Interviewer: A methionine on a strand of the target, a probable branched-chain-amino-acid aminotransferase from Hyphomicrobiales, lies against our starting nanobody.

The target sequence is: MIIARVTRRNELSPLHAVKSLNYLDNILARQEAAAQGADDALLLNTRGRVAESTIANLFVVIGNMLLTPPVCEGALPGIMRAEVLREHGSEMNLSEEDLAQAQEIFLTSSLGIRSVSHLEGRELPATFPVAESLRASLGLL

The starting nanobody is: EVQLVESGGGLVQAGESLRLSCAASGSIYENDFMGWYRQPPGKQREGVAAINQKDYKMYAESVKGRFAISKANAKNTVYLQMNSLRPEDTAVYYCKVDRLLTGYWGQGTQVTVSS

Co-folded model of the target and the binder:
Amino acid sequence: MIIARVTRRNELSPLHAVKSLNYLDNILARQEAAAQGADDALLLNTRGRVAESTIANLFVVIGNMLLTPPVCEGALPGIMRAEVLREHGSEMNLSEEDLAQAQEIFLTSSLGIRSVSHLEGRELPATFPVAESLRASLGLL
Amino acid sequence: EVQLVESGGGLVQAGESLRLSCAASGSIYENDFMGWYRQPPGKQREGVAAINQKDYKMYAESVKGRFAISKANAKNTVYLQMNSLRPEDTAVYYCKVDRLLTGYWGQGTQVTVSS
């Protein structure tokens, strides 16, 4: 996964939570990712903070904290994101510097939980204990 | 098991300061975060600030530069110094210990900022 530089999520739009209005941002960011040989792109908002990926909400593990960007940062309020947040983790603004501190990153979508192996070419640890525990506790929702 | 006790909430005028304290009973692990979350009236609970045992600090953008989180010499107490308070900071403030998929919450303390 790379961080998209050609476009940003407009968290200030009252319509940012409408999935169809993010379509062009997602296309541009996926094209940027494909040009670099990556499967997905992380979208930053207009303030340079993490919003979500082109296809999913993002969660990070920093120490013993499980975090996801708030909806007001430009993230869609996904159903799987809500399921995780019901009993686990917290919403908090995430900078690019916070991503550098993460030892695990995973994506949530209607298809489930998918771990991230690389961010900006940096290899993350090969094991995904938090994502595995969440999949087990949620029963493949 | 961790139990958390908040103190220091109250009613203040806009522009004033308030200091919240949170004392944890039980063991705090080296990678745990202790922090503050708030629930404004009629809104969802949101993160405010967190600190780990290595003094790594995180802040919500809305409070950065105004609020400061710190810990006492004993690792089991954290403080939130809230400066330049605004009416939108009015909320119930909760202490939390983040331990991956297990979180421990305090009972909450009310902070009310009048104009």

What surrounds that methionine?

Designer: It is Met65, and the binder's Phe33, Ala50, Met58 and Asp98 gather around it. Numbering runs sequentially along each chain, without an antibody scheme. Every structure and binding effect here is computed, and none is measured.

Interviewer: What about leucine in place of Lys96, with phenylalanine in place of Leu101?

Designer: Both are in CDR3. Lys96 hydrogen-bonds to target Ser90, while Leu101 touches target His88 and Leu134 and makes a backbone hydrogen bond to that histidine. The variant badly underperforms in silico. No reliable pose emerges, and the blame cannot be divided between the replacements.

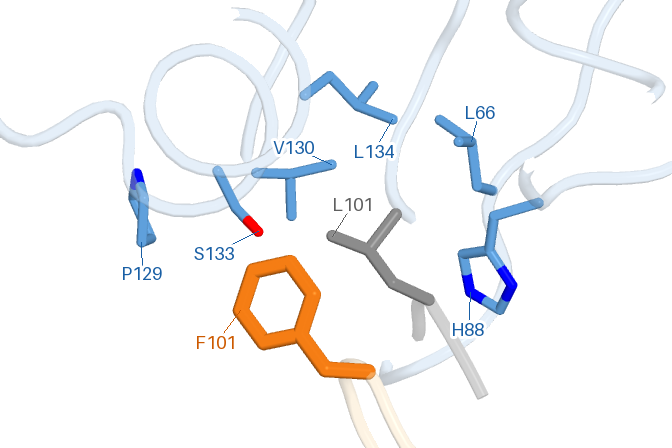
Phenylalanine (orange) in place of binder Leu101 (gray), with target residues including His88 and Leu134 in blue. Here and below, any dashes link polar atoms that lie close in one sampled model; a bond that most other predictions lack is treated as absent in the text.

Interviewer: And lysine in place of Leu101, alone?

Designer: Changing that partner of target His88 and Leu134 is expected to reduce affinity sharply. The complex becomes uncertain, perhaps because in this pose a charge sits poorly beside the target's leucine.

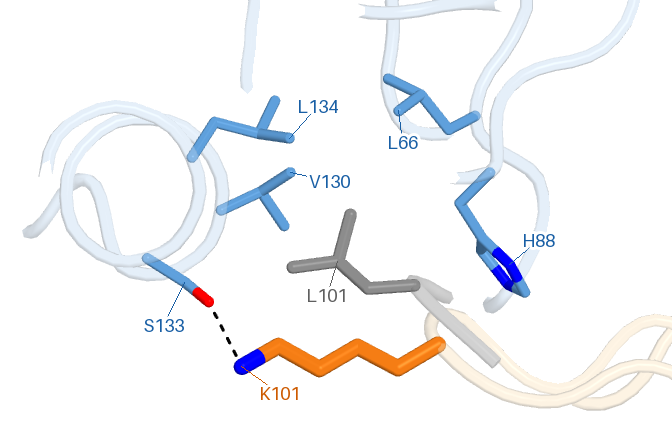
Lysine in place of binder Leu101, near target His88 and Leu134.

Interviewer: In CDR1, what does leucine in place of Phe33 do?

Designer: The ring rests on target Ile62 and Met65. The variant is predicted to bind far worse, with no dependable pose. Leucine is hydrophobic too, so shape probably matters.

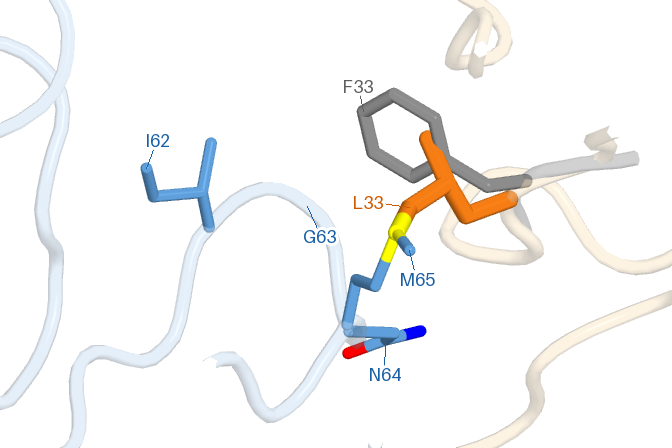
Leucine in place of binder Phe33, near target Ile62 and Met65.

Interviewer: Tyrosine in place of Phe33?

Designer: That adds a hydroxyl to the same ring and is predicted to be severely damaging. The binder's placement is unclear, but burying a polar group among those nonpolar side chains may be costly.

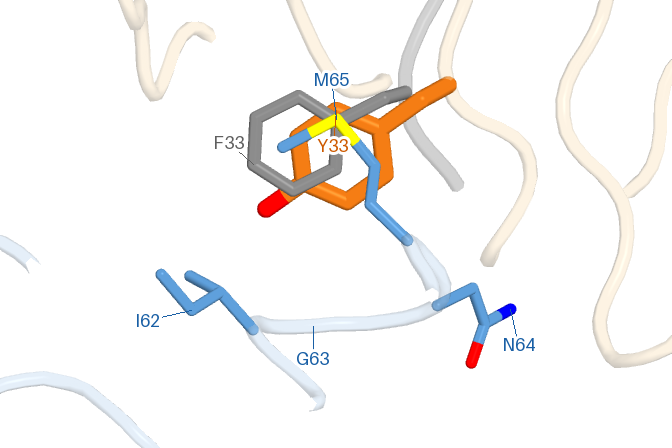
Tyrosine in place of binder Phe33, beside target Ile62 and Met65.

Interviewer: And isoleucine in place of Phe33?

Designer: Swapping the ring on target Ile62 and Met65 for a branched chain underperforms greatly in silico. There is no trustworthy structure, though isoleucine, like leucine, may lack a flat face that this surface needs.

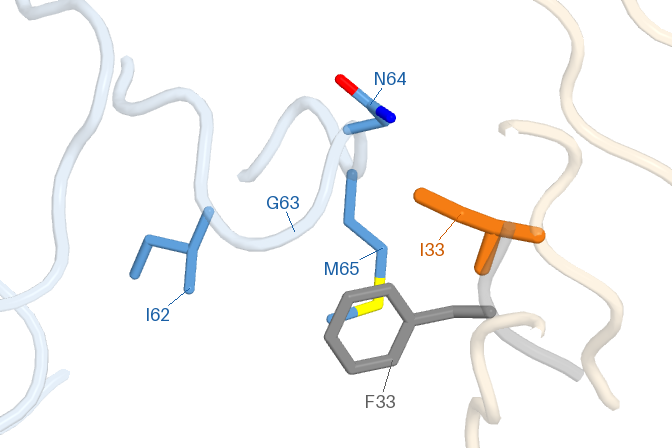
Isoleucine in place of binder Phe33, with target Ile62 through Met65.

Interviewer: How does phenylalanine in place of Leu100 fare?

Designer: This CDR3 leucine touches target Asn64 and Val130, and its backbone pairs with that of Asn64. The replacement is expected to reduce affinity greatly. No convincing pose remains, possibly because the larger ring crowds that pairing.

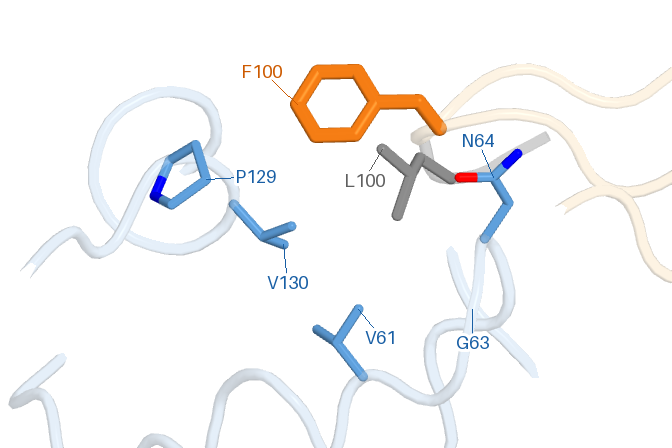
Phenylalanine in place of binder Leu100, near target Asn64 and Val130.

Interviewer: What about tyrosine in place of Asn31, together with lysine in place of Leu101?

Designer: Asn31, in CDR1, touches target Gly63 and shares a backbone hydrogen bond with Asn64. Binder Leu101 still lies against target His88 and Leu134. The pair outperforms the start in silico and becomes the working design.

The pose shifts. Tyr31 has no lasting target contact, and Lys101 bonds backbone to backbone with target Glu87. Binder Phe33 leaves target Ile62 and gains Leu67 and Ser90. Framework Tyr37 gives up its packing against target Ser90 and gains a hydrogen bond to the Glu91 backbone, while binder Asp32 loses its bond to target Asn64.

Lysine alone is predicted to be very damaging, so the tyrosine matters here, perhaps by favoring a pose that accommodates the lysine. Its effect on its own is unknown.

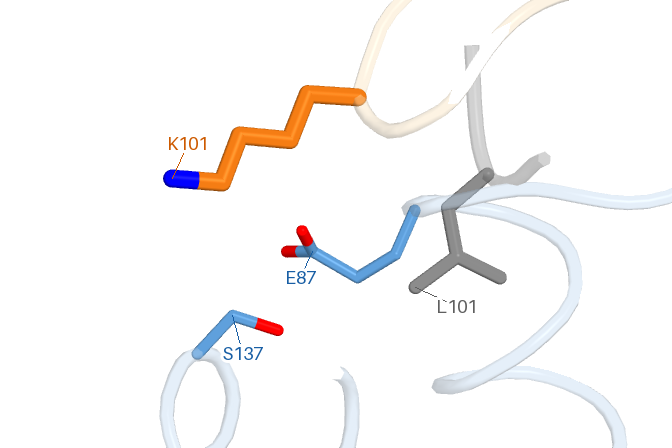
Lysine in place of binder Leu101, with the old binder laid onto the new pose, near target Glu87 and Ser137.

Interviewer: In CDR2, what about serine in place of Asn52?

Designer: Asn52 now hydrogen-bonds to the backbone of target Gly63 and touches Met65. The variant is predicted to bind better, and serine is carried forward. It sits against both residues without that bond, suggesting that a smaller side chain fits more comfortably.

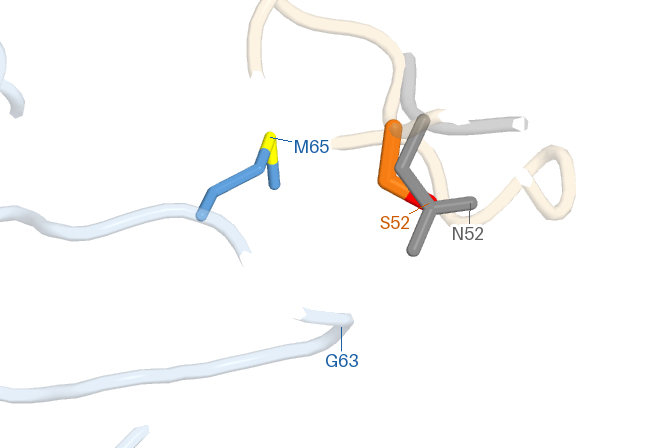
Serine in place of binder Asn52, beside target Gly63 and Met65.

Interviewer: What happens with methionine in place of Phe33?

Designer: In the working design, the ring covers target Met65, Leu67 and Ser90. Methionine underperforms in silico. It keeps Met65 and Ser90 but misses Leu67, and binder Ala50 loses target Met92. A flexible chain seems to cover this patch less fully.

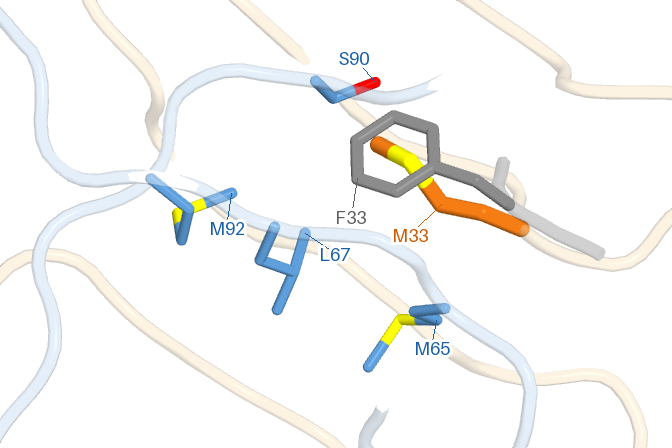
Methionine in place of binder Phe33, with target Met65, Leu67, Ser90 and Met92.

Interviewer: Tyrosine in place of Asp32?

Designer: This CDR1 aspartate only grazes target Gly63, Asn64, Met65 and His88. The replacement is expected to reduce affinity. Yet Tyr32 meets target Asn64, binder Phe33 reaches target Met92, and binder Ser52 and Asp98 gain hydrogen bonds to target Gly63 and Ser90, respectively. These gains do not explain the result.

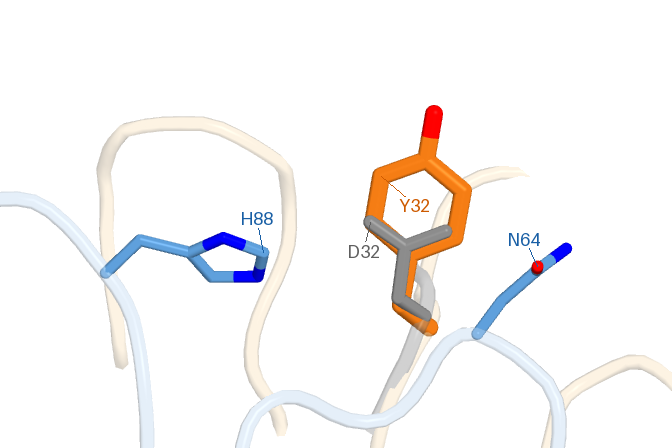
Tyrosine in place of binder Asp32, near target Asn64 and His88.

Interviewer: And alanine in place of Asp32?

Designer: Trimming that lightly engaged side chain is predicted to be damaging too. Alanine touches target Asn64, and binder Asp98 again bonds to target Ser90. Since large and small replacements both lose, aspartate may contribute through its charge or by shaping the loop.

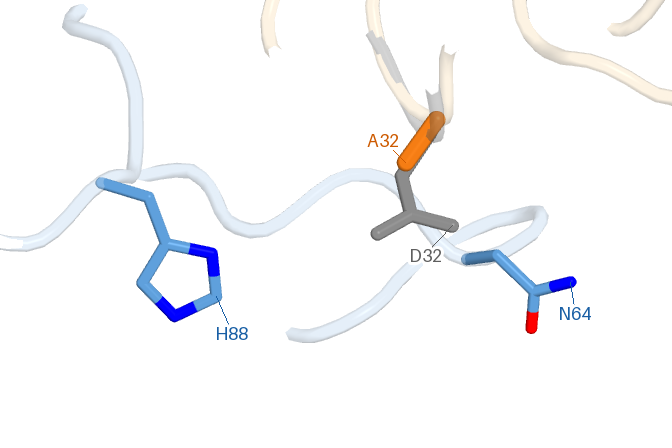
Alanine in place of binder Asp32, with target Asn64 and His88.

Interviewer: What does aspartate in place of Ser52 do?

Designer: The serine nestles against target Gly63 and Met65. This variant is predicted to bind much worse and cannot be placed reliably. Neutral asparagine, similar in size, does hold a pose, so the likely trouble is negative charge near a backbone carbonyl.

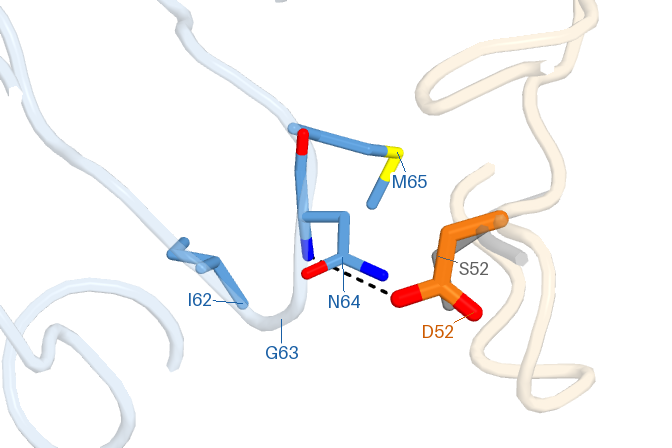
Aspartate in place of binder Ser52, near target Gly63 and Met65.

Interviewer: How about glycine in place of Phe33?

Designer: That takes the ring off target Met65, Leu67 and Ser90, and it underperforms heavily in silico. Glycine holds no steady contact, and the pose moves. Binder Met58 trades target Met65 for Ile62 and the target's Asp98, binder Ala50 meets Met65, and binder Ser52 leaves target Gly63. The ring apparently helps set the binder's position.

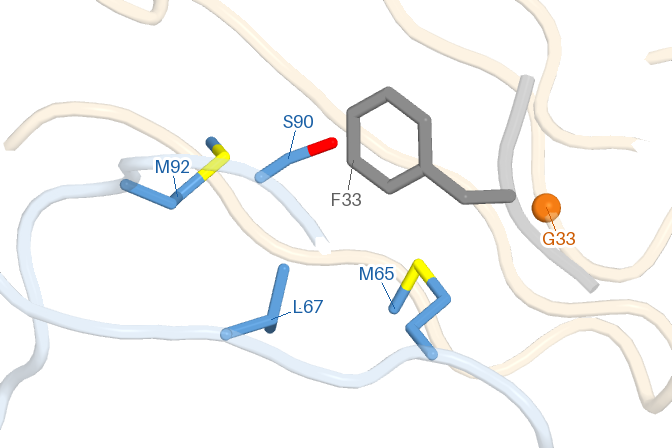
Glycine in place of binder Phe33, with target Met65, Leu67 and Ser90.

Interviewer: Phenylalanine in place of Tyr56?

Designer: This CDR2 tyrosine leans on target Ile62 and Gln101. The replacement is expected to enhance affinity and joins the working design. Phe56 keeps those partners and adds target Gly63 and Met65. Binder Ala50 moves from target Met92 to Met65, and binder Ser52 exchanges packing against Gly63 for a hydrogen bond to its backbone. Tyrosine's starting bond to target Asp98 is already absent in this pose, so dropping the hydroxyl probably lets the ring settle closer at little cost.

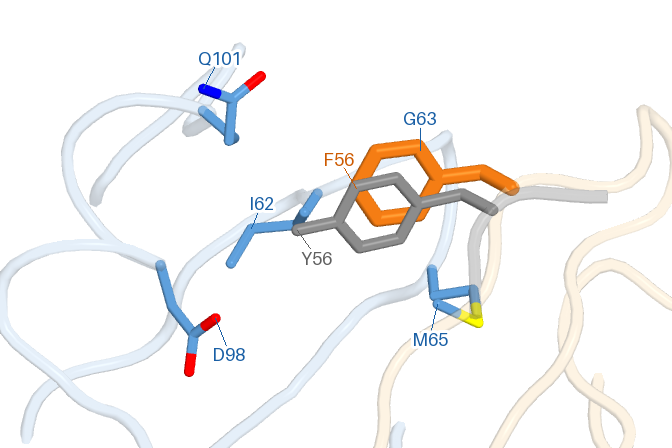
Phenylalanine in place of binder Tyr56, among target Ile62, Gly63, Met65 and Gln101.

Interviewer: In CDR3, what about glutamate in place of Asp98, with serine in place of Arg99?

Designer: Binder Asp98 lies against target His88 and Gly89, hydrogen-bonding to the histidine and the glycine's backbone. Arg99 only brushes target Glu87 and His88. Together the replacements are predicted to be highly damaging, leaving no credible pose. Glutamate may be too long for those bonds, but its effect is not isolated.

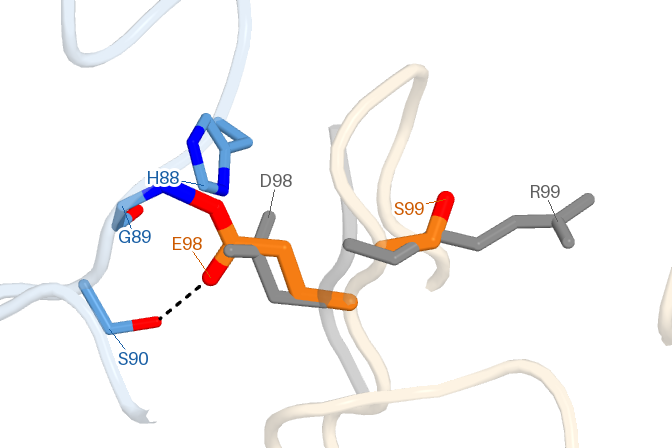
Glutamate and serine in place of binder Asp98 and Arg99, near target His88, Gly89 and Ser90.

Interviewer: Serine in place of Thr102?

Designer: This CDR3 threonine scarcely reaches target Glu87. The replacement is predicted to be advantageous and is kept. Serine's contact is just as faint, so the interface offers no clear reason.

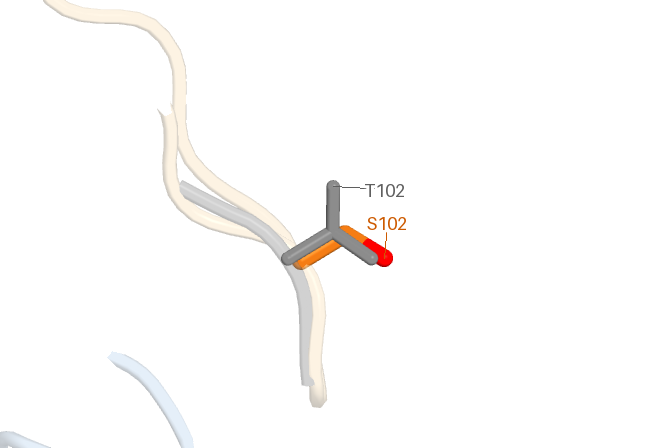
Serine in place of binder Thr102, with no target residue close enough to draw.

Interviewer: And lysine in place of Arg99?

Designer: The arginine skims target Glu87 and His88. Lysine is predicted to be tolerated, with essentially no change, and the working design retains arginine. The same light contacts persist, which fits a peripheral position accepting either positive side chain.

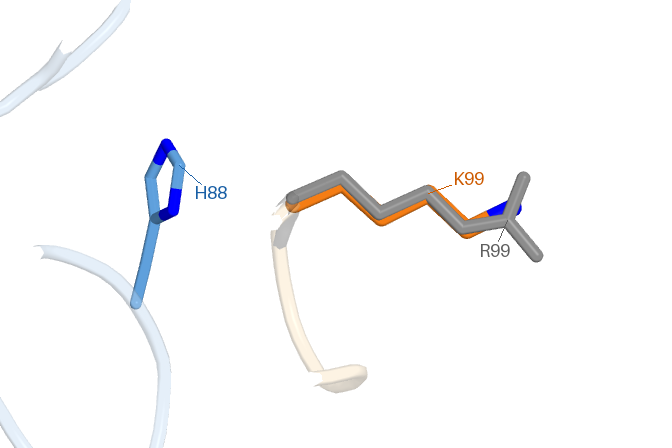
Lysine in place of binder Arg99, near target His88.

Interviewer: What about glycine in place of Lys96?

Designer: The lysine hydrogen-bonds to target Ser90 and the Gly89 backbone. Without it, the variant is predicted to bind far worse, and its pose is uncertain. Glycine cannot supply those bonds and may also loosen CDR3. Losing this lysine could likewise contribute to the earlier result with leucine.

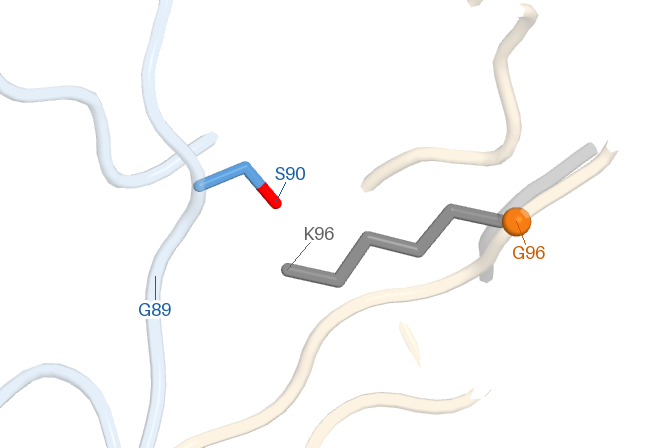
Glycine in place of binder Lys96, laid onto the earlier design's pose, near target Gly89 and Ser90.

Interviewer: Which design comes out best overall?

Designer: The one carrying Tyr31, Ser52, Phe56, Lys101 and Ser102. It far outperforms the start in silico, with a confidently modelled interface.

Its sequence is: EVQLVESGGGLVQAGESLRLSCAASGSIYEYDFMGWYRQPPGKQREGVAAISQKDFKMYAESVKGRFAISKANAKNTVYLQMNSLRPEDTAVYYCKVDRLKSGYWGQGTQVTVSS

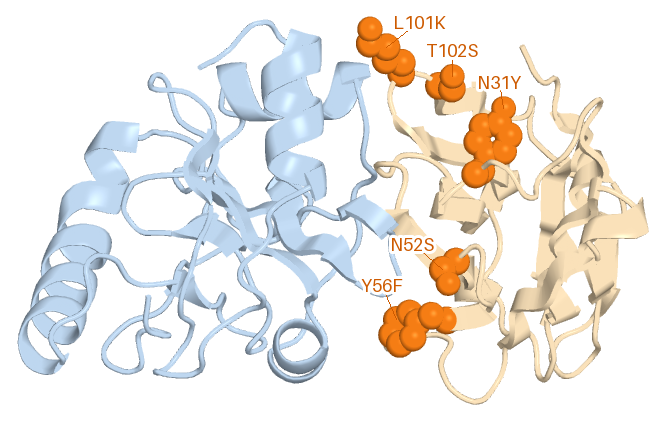
The whole final complex, with the target pale blue, the binder pale orange and side chains that differ from the start as orange spheres.

Interviewer: So what does this target want from a binder?

Designer: The predictions favor hydrophobic cover over target Ile62, Met65 and Leu67, supplied by the binder's Phe33 and Phe56 with Ala50 and Met58. Beside them, a small, neutral serine at binder position 52 suits the backbone of target Gly63.

Along the target's stretch from Glu87 to Glu91, they favor hydrogen bonds, made by binder Lys96, Asp98 and Tyr37 and the backbones of Leu100 and Lys101. That last lysine is favored in company with Tyr31. Binder Asp32 and Ser102 are also preferred, although their contacts do not show why.

They argue against leucine, isoleucine, methionine, tyrosine or glycine at binder position 33, a negative charge at 52, and removing the lysine side chain at 96.